The binder covered a largely hydrophobic surface on a COX assembly mitochondrial protein from Trichomonascaceae: a loop rich in leucine and aromatic side chains, together with the helices on either side of it.

The target sequence was: MSSTPATAHTNLSSETSSTTATSASSGRKVPAWMLAPYEEKEVRARCQEQADRMCADKFLAFGRCSEKNQLLFSWKCAEQKKAMIDCVAYWGSTEKFEEVQDRYITEKQEKLRKEGRL

The starting design, a helical minibinder of 93 residues, was: SLEERIEEAEERLEELEEELFELGISPEEYREVYMSALGQAISENEGPEALYHRIFQYFKRKHPGNPELQERLMEFTELNIKGERLAEELESQ

Structure prediction before any mutation:
């Protein structure tokens, strides 16, 4: 299996500072609507998976065109390249990220509520 | 004109392409490296300079004792960057 996951392992074990949103009425350090670092990583992974899925046909079109054009495919396949890049930009936008993040938080809160932990 | 400059760059790139094949550049490997570098450039929101310099560095490291290849590849790299910038300028008119 050949993959280049841009998996950056964040080694922050020497850092214990967490953003503590402590109000006088709360004993919790991290409210349920906030994401821990590993959850933020999961949200970013879901965004990437969505973009890959939604843009798969554009990746294929550029790839097929590039196979026909030796070293000059960025010139000869410019239309396919642009379509691919525009698709990735659309699904990688802040708006699309926030949609995924909101769904994740909703799922997390629903799970916690069903388990009696909210 | 921008069209004439783009055509000149493309003609020179076609010549360099043949020279690079003779010097041992594999079209299949170049495409694989290009796609990886393009993915990284998109992820980092970088332009053609970063893209093509990453490709150049890959082949430079793979062929450390081949200065003729490195020279031709550097020219190929610079012309690709120039050509993409010229095409961007033409589209903005």
């Amino acid at each position: 299996m050949s993959s280049t996951p841009a998996t950056a392992h964040t080694n922050l074990s020497s850092e214990t500072s967490s953003t503590t949103a402590t109000s006088a009425s709360s004993g919790r350090k991290v409210p349920a609507w906030m994401l821990a670092p590993y959850e933020e990583k999961e949200v970013r992974a879901r965004c990437q998976e969505q973009a890959d899925r939604m843009c798969a046909d554009k990746f294929l079109a550029f790839g097929r065109c590039s196979e026909k054009n030796q070293l000059l495919f960025s010139w000869k396949c410019a239309e396919q390249k642009k379509a691919m890049i525009d698709c990735v930009a659309y699904w990688g936008s802040t708006e699309k990220f926030e949609e995924v993040q909101d769904r994740y938080i909703t799922e997390k809160q629903e799970k916690l509520r069903k388990e009696g932990r909210l | 004109s921008l069209e004439e400059r783009i055509e000149e760059a493309e003609e020179r790139l076609e010549e360099l392409e043949e020279e690079l094949f003779e010097l041992g550049i594999s079209p299949e490997e170049y495409r694989e490296v290009y796609m990886s570098a393009l993915g990284q450039a998109i992820s980092e929101n970088e332009g053609p300079e970063a893209l093509y310099h990453r490709i150049f560095q890959y082949f430079k490291r793979k062929h450390p004792g081949n200065p003729e290849l490195q020279e031709r590849l550097m020219e190929f790299t610079e012309l690709n960057i120039k050509g993409e910038r010229l095409a961007e300028e033409l589209e903005s008119q």

All structures and binding effects were computed with a model rather than measured. Each round edited the baseline, meaning the best binder so far, and edits were carried forward only where stated.

## Round 1: Tyr34Met

Tyr34Met replaced a ring on the binder's second helix that lay against target Phe62, Phe73 and Ser74 and hydrogen-bonded to Lys81. As long as this edit was included, the binder was predicted to fall far below the baseline. Methionine kept only target Phe73, and new contacts elsewhere did not compensate. A flexible chain probably could not fill the space of the broad ring.

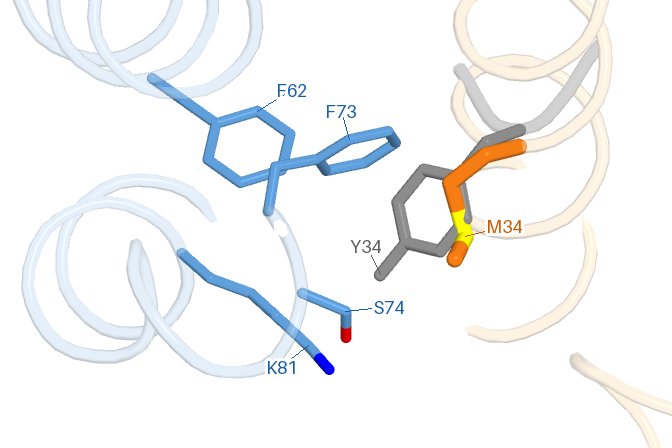
Tyr34Met, with the old side chain in gray, the new one in orange, and target Phe62, Phe73, Ser74 and Lys81 in blue. Each close-up shows one of several predicted models, with close polar atoms joined by dashes; the text counts only contacts that most of the models share.

## Round 2: Arg31Phe

Arg31Phe changed a second-helix residue that touched target Ser66, Glu67 and Phe73. Our calculations indicated that it favored complex formation, and it entered the baseline. Phenylalanine exchanged target Glu67 for Phe62, while binder Met35 gained target Met84 and binder Ile42 lost target Val88. A nonpolar ring likely suited the target's two phenylalanines better than a charged group did.

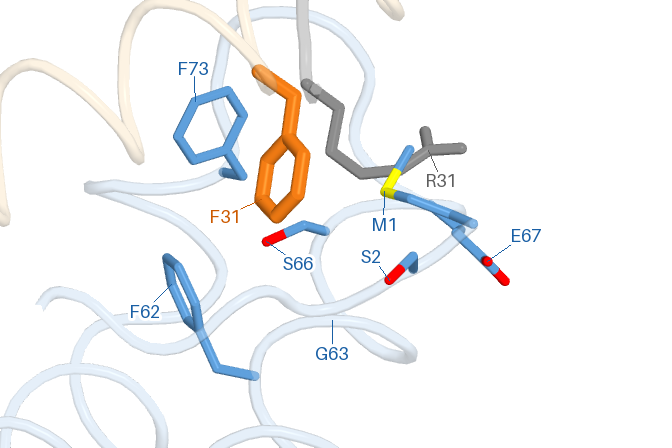
Arg31Phe beside target Phe62, Ser66, Glu67 and Phe73.

## Round 3: Ile25Tyr + Ile42Ala + Asn80Leu + Glu84Gln

Ile25, in a binder loop, touched target Leu71, and Ile42 had no steady partner. On the fourth helix, Asn80 hydrogen-bonded to target Ser74 and Trp75, and Glu84 formed a salt bridge with target Lys81. With all four edits in place, the modelled binder appeared much weaker than the baseline. Tyr25 and Leu80 still met target Leu71 and Trp75, respectively, but those polar bonds vanished, as did one from binder Tyr52 to target Ser74. Leaving that serine unpaired may have been costly, although no edit was isolated.

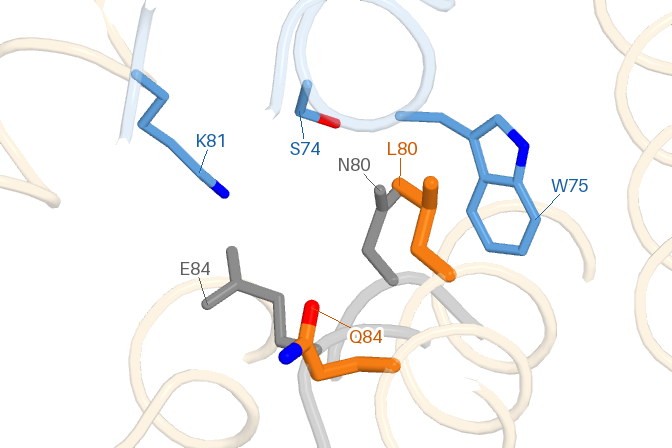
Asn80Leu + Glu84Gln with target Ser74, Trp75 and Lys81.

## Round 4: Ala9Ile + Glu17Asp + Phe31Arg

On the first helix, Ala9 touched target Trp75, while Glu17 lay against target Leu71 and Leu72 and hydrogen-bonded to the Leu71 backbone. Phe31 met target Phe62, Ser66 and Phe73. With these edits included, the binder was expected to underperform the baseline badly. Ile9 kept its contact, but Asp17 lost the backbone bond, Arg31 lost target Phe62, and several other first-helix contacts disappeared. Undoing the earlier gain probably explained part of the decline.

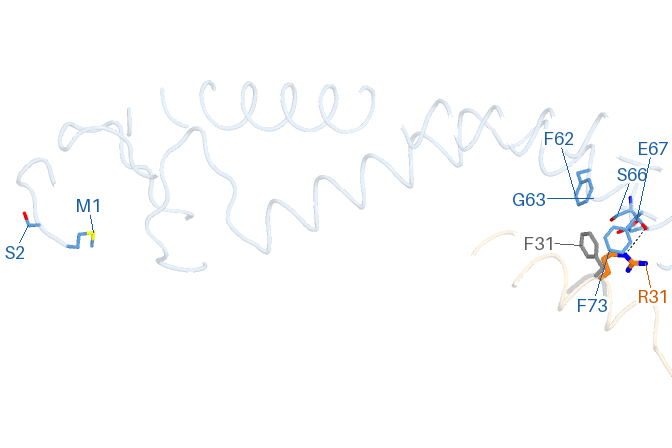
Phe31Arg near target Phe62, Ser66, Glu67 and Phe73.

## Round 5: Ile6Pro + Ile25Phe + Phe31Val

Before these edits, Ile6 touched target Trp75, Ile25 target Leu71, and Phe31 target Phe62, Ser66 and Phe73. The calculations indicated that the combination was roughly neutral toward complex formation. Pro6 only grazed the tryptophan, Phe25 kept the leucine, and Val31 lost target Phe62. New contacts from binder Pro27 and Ile42 to target Leu71 and Val88, respectively, may have offset the losses.

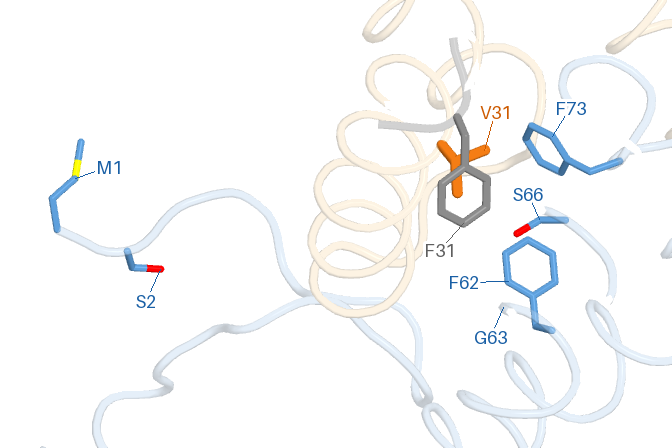
Phe31Val with target Phe62, Ser66 and Phe73.

## Round 6: Glu84Gln

Glu84Gln removed the charge that paired with target Lys81. With it in place, predicted binding matched the baseline. Glutamine hardly reached the lysine, suggesting that the salt bridge contributed little and that the decline in round 3 involved the other edits.

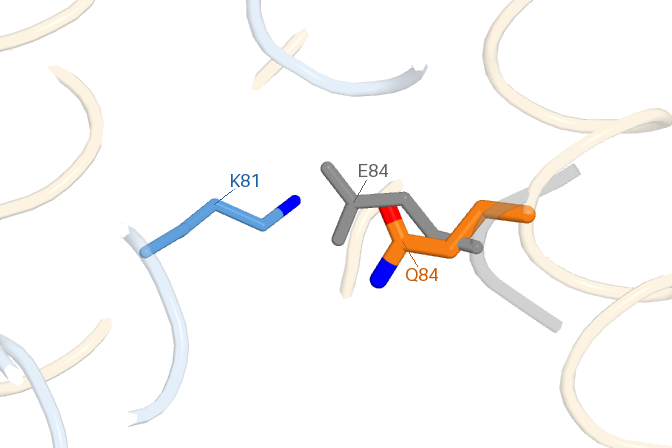
Glu84Gln beside target Lys81.

## Round 7: Glu10Gln

Glu10Gln altered a first-helix residue that rested on target Trp75 and formed a salt bridge with Lys76. A binder including it was predicted to track the baseline closely. Glutamine kept the tryptophan contact without the bridge, and binder Glu84 gained a hydrogen bond to target Ser74. This charge also seemed dispensable, perhaps because water competes well for surface ion pairs.

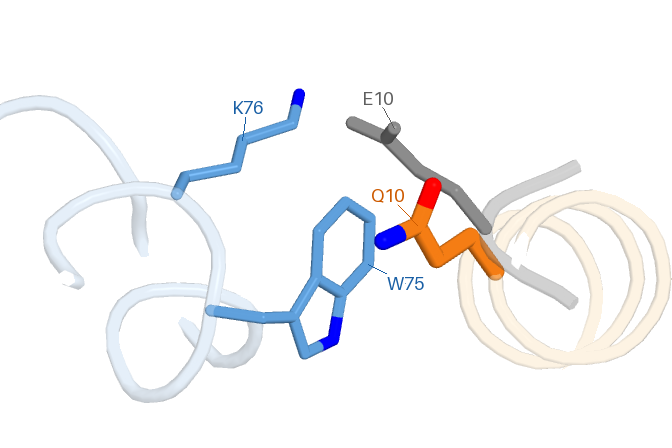
Glu10Gln with target Trp75 and Lys76.

## Round 8: Ile6Tyr + Glu17Tyr + Phe76Tyr

Tyrosines replaced Ile6, which touched target Trp75, and binder Glu17 and Phe76, which both met target Leu71 and Leu72. Our calculations indicated that the set strongly disfavored complex formation. Tyr6 kept its contact, Tyr17 hydrogen-bonded to target Gln70, and Tyr76 bonded to the target's Leu71 backbone. However, the latter two left target Leu72, and binder Leu20 and Phe21 lost target Leu71. Added bulk may have disrupted the fit around these leucines.

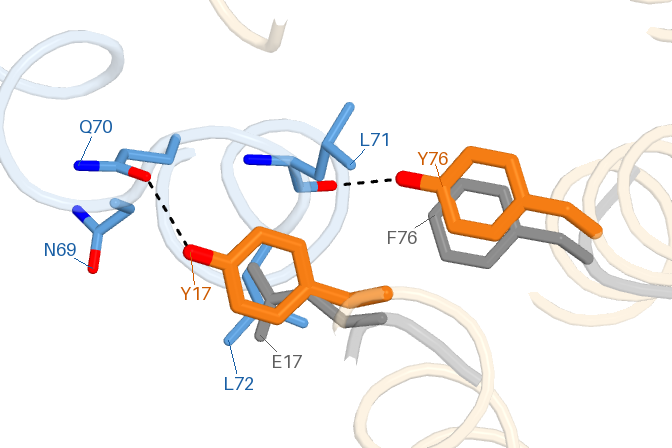
Glu17Tyr + Phe76Tyr around target Gln70, Leu71 and Leu72.

## Round 9: Ala9Ile + Glu10Trp + Glu14Tyr + Glu84Ala

Ala9 and Glu10 touched target Trp75, and Glu14 touched target Leu72. Both glutamates paired with target Lys76, and Glu84 with target Lys81. With the edits in place, the binder appeared to underperform the baseline in the model. Trp10 lay against target Trp75 and Lys76, and Tyr14 kept Leu72 while hydrogen-bonding to that lysine, but Ile9 and Ala84 made little contact. Losing the salt bridges together may have cost more than losing any one.

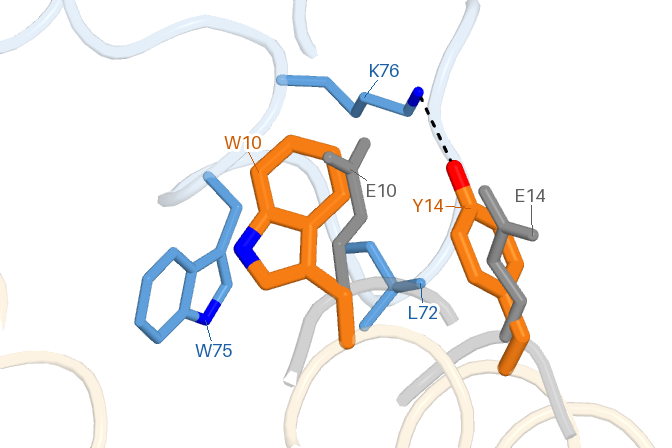
Glu10Trp + Glu14Tyr with target Leu72, Trp75 and Lys76.

## Round 10: Glu14Asp + Glu17Lys + Phe21Thr + Phe31Thr

Binder Glu14, Glu17 and Phe21 together covered target Gln70, Leu71, Leu72 and Lys76, while Phe31 met target Phe62, Ser66 and Phe73. As long as these edits were included, predicted binding trailed the baseline by a wide margin. Asp14 lost its salt bridge and Lys17 its backbone bond. Thr21 merely brushed target Leu71, and Thr31 kept only target Phe73. Thinner hydrophobic packing on two binder helices was a plausible cause.

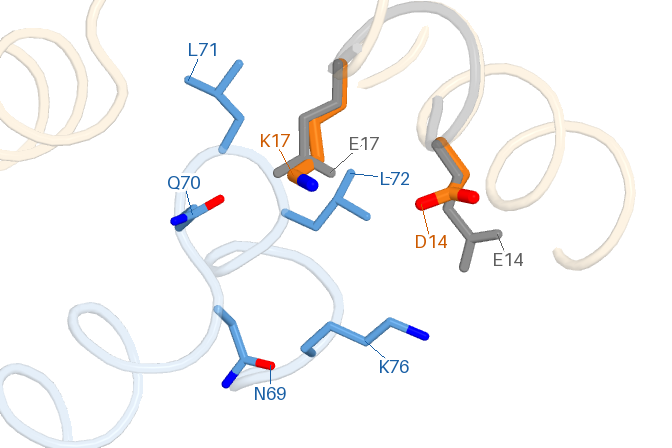
Glu14Asp + Glu17Lys near target Gln70, Leu71, Leu72 and Lys76.

## Round 11: Ile6Phe + Leu13Ile + Gly83Tyr

All three replaced residues touched target Trp75, Gly83 only faintly. The calculations indicated that the edits disfavored complex formation. Tyr83 and Ile13 met the tryptophan, and Ile13 added target Leu72, but Phe6 had no steady partner. Binder Tyr34 lost target Ser74, and binder Phe76 lost target Leu72. These mixed changes did not clearly explain the result.

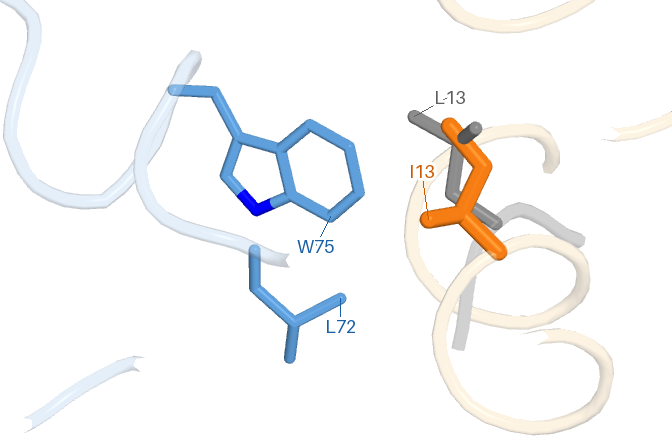
Leu13Ile beside target Leu72 and Trp75.

## Round 12: Glu10Tyr + Glu14Leu + Gly83Pro + Glu84Arg

These edits replaced the glutamates paired with target Lys76 and Lys81, plus the glycine grazing Trp75. With them in place, the modelled binder appeared far weaker than the baseline. Tyr10 touched target Leu72 and Trp75 and hydrogen-bonded to Lys76. Leu14 met target Leu72, Pro83 met target Trp75, and Arg84 found no steady partner. Proline may have strained the fourth helix, and arginine may have repelled target Lys81.

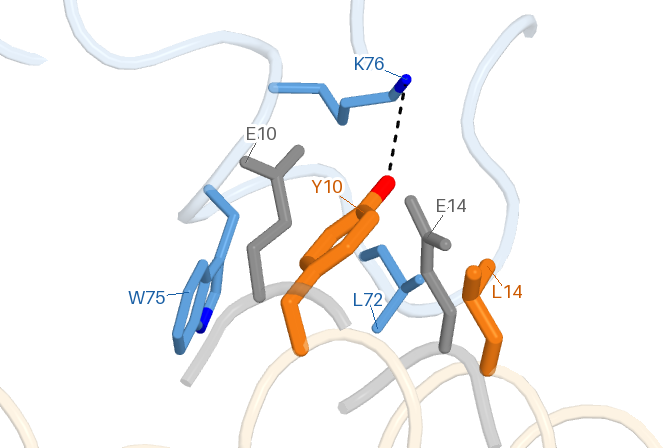
Glu10Tyr + Glu14Leu with target Leu72, Trp75 and Lys76.

## Round 13: Ile25Asn

Ile25Asn made the loop residue resting on target Leu71 polar. A binder including it was expected to underperform the baseline. Asparagine scarcely reached the leucine, binder Phe21 lost target Gln70 and Leu71, and binder Ile6 lost target Trp75. A hydrophobic side chain here probably helped hold the cluster around the leucine together.

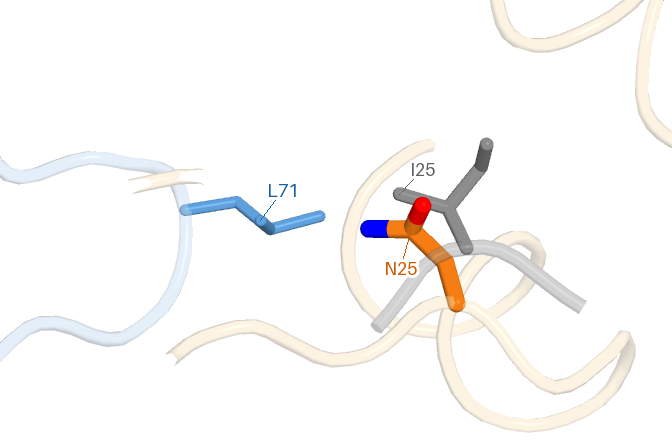
Ile25Asn beside target Leu71.

## Round 14: Tyr34Arg

Tyr34Arg put a charged chain in place of the ring touching target Phe62, Phe73 and Ser74. Our calculations indicated that it greatly disfavored complex formation. The binder could not be placed reliably, so its new contacts were unknown. Together with Tyr34Met, the result suggested that this site needed an aromatic ring.

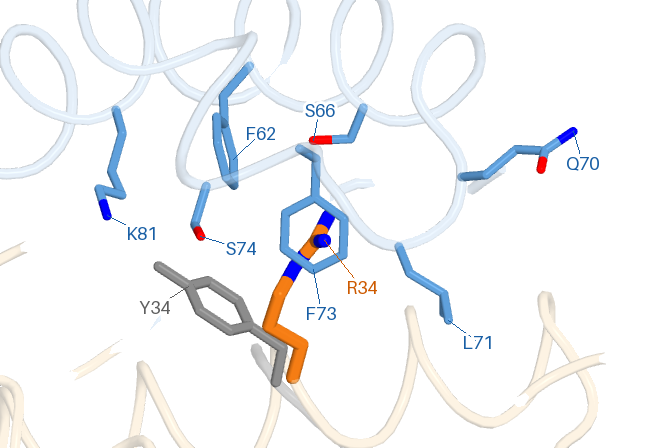
Tyr34Arg, laid onto the earlier design's pose, with target Phe62, Phe73, Ser74 and Lys81.

## Round 15: Ala9Tyr + Phe31Ile + Asn80Val + Glu84Asp

Ala9 touched target Trp75, and Phe31 target Phe62, Ser66 and Phe73. Asn80 bonded to target Ser74 and Trp75, and Glu84 to target Lys81. With these edits in place, computed binding fell far short of the baseline. No dependable arrangement of the complex emerged, so contacts could not explain the drop. As in round 3, binder position 80 had become nonpolar, which may have contributed.

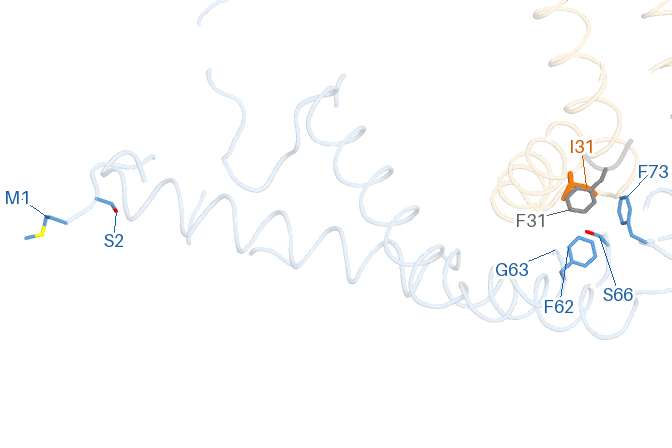
Phe31Ile with target Phe62, Ser66 and Phe73.

## Round 16: Glu10Ser

Glu10Ser shortened the residue that touched target Trp75 and paired with Lys76. With it included, the binder was predicted to stay level with the baseline. Serine still reached the tryptophan, again implying that this salt bridge was optional.

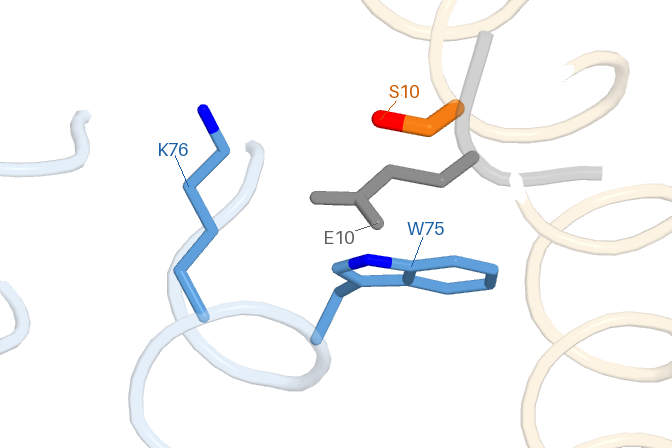
Glu10Ser near target Trp75 and Lys76.

## Round 17: Glu14Met

Glu14Met replaced the other partner of target Lys76, which also touched target Leu72. The calculations indicated little effect on complex formation. Methionine kept the leucine contact and lost the bridge, possibly at little cost because binder Glu10 still paired with the lysine.

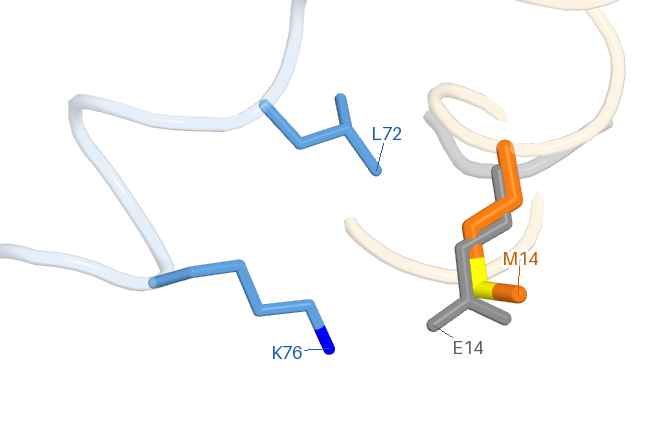
Glu14Met beside target Leu72 and Lys76.

## Round 18: Glu10Gln + Glu17Ala + Phe21Leu

Along the first helix, Glu10 met target Trp75 and Lys76, Glu17 met target Leu71 and Leu72, and Phe21 met target Gln70 and Leu71. With these edits in place, the modelled binder appeared to outbind the baseline, and all three were carried forward.

Gln10 hydrogen-bonded to target Trp75, which gained binder Glu14 as a neighbor but lost Ile6 and Leu13. Ala17 touched both target leucines without the backbone bond, and Leu21 kept target Leu71. Compact, helix-favoring side chains may have fitted this nonpolar stretch better. Because Glu10Gln alone had been neutral, the gain probably involved one or both of the other edits.

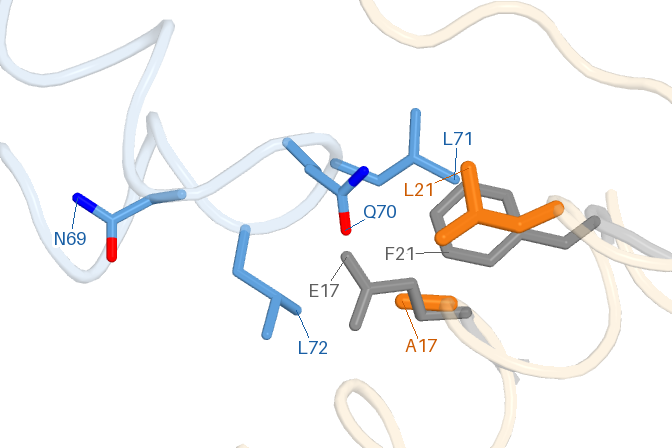
Glu17Ala + Phe21Leu with target Gln70, Leu71 and Leu72.

## Round 19: Leu13Glu + Ile42Met + Glu78Asp + Asn80Glu

In the new baseline, Leu13, Ile42 and Asn80 only brushed target Leu72, Ile85 and Ser74, respectively, and Glu78 had no steady partner. As long as these edits were included, the binder was predicted to outbind the baseline, and all four were kept.

Glu13 hydrogen-bonded to target Trp75, and Glu80 to target Ser74, which lost its bond to binder Tyr52. Met42 lay against target Ile85 and Val88, while Asp78 remained without a partner. Binder Glu14 and Phe76 regained target Lys76 and Leu72, respectively. The new hydrogen bonds and methionine's longer reach may both have helped, but their shares could not be separated.

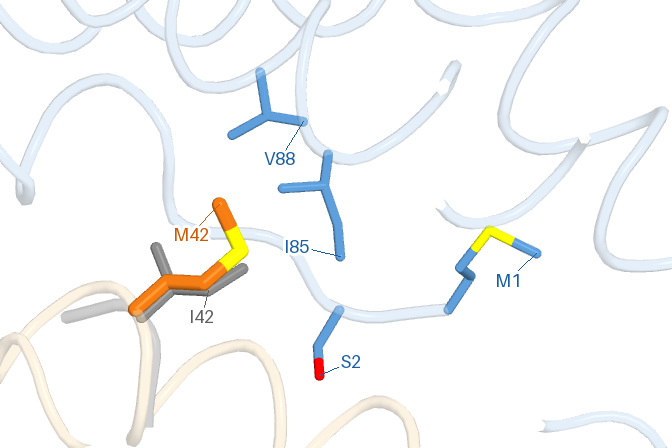
Ile42Met beside target Ile85 and Val88.

## The resulting design

The best design combined the edits of rounds 2, 18 and 19, and its predicted binding was far better than that of the starting design.

Its sequence was: SLEERIEEAQEREEELAEELLELGISPEEYFEVYMSALGQAMSENEGPEALYHRIFQYFKRKHPGNPELQERLMEFTDLEIKGERLAEELESQ

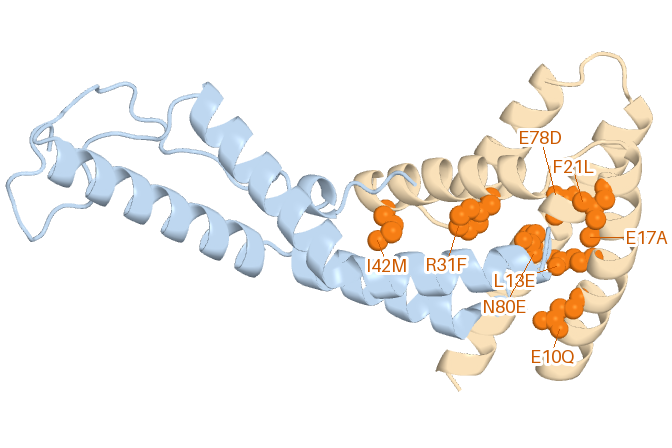
The whole final complex, with the target in pale blue, the binder in pale orange, and side chains that differ from the start as orange spheres.

The predictions favored aromatic rings at binder positions 31 and 34, facing target Phe62 and Phe73, and a hydrophobic residue at position 25 against target Leu71. Single edits supported these preferences. Grouped edits pointed more tentatively to compact nonpolar residues at 17 and 21, with binder Phe76 retained beside the target's leucines, and to methionine at 42 against target Ile85 and Val88. They also favored hydrogen-bonding side chains at binder positions 13 and 80 for target Trp75 and Ser74.

The salt bridges from binder positions 10, 14 and 84 appeared individually dispensable, although designs lacking all of them fared worse. The predictions argued against flexible replacements for Tyr34 and a small polar residue at 25. With less certainty, they also disfavored bulky or positive residues at 17, nonpolar ones at 80, and tyrosine or proline in place of Gly83.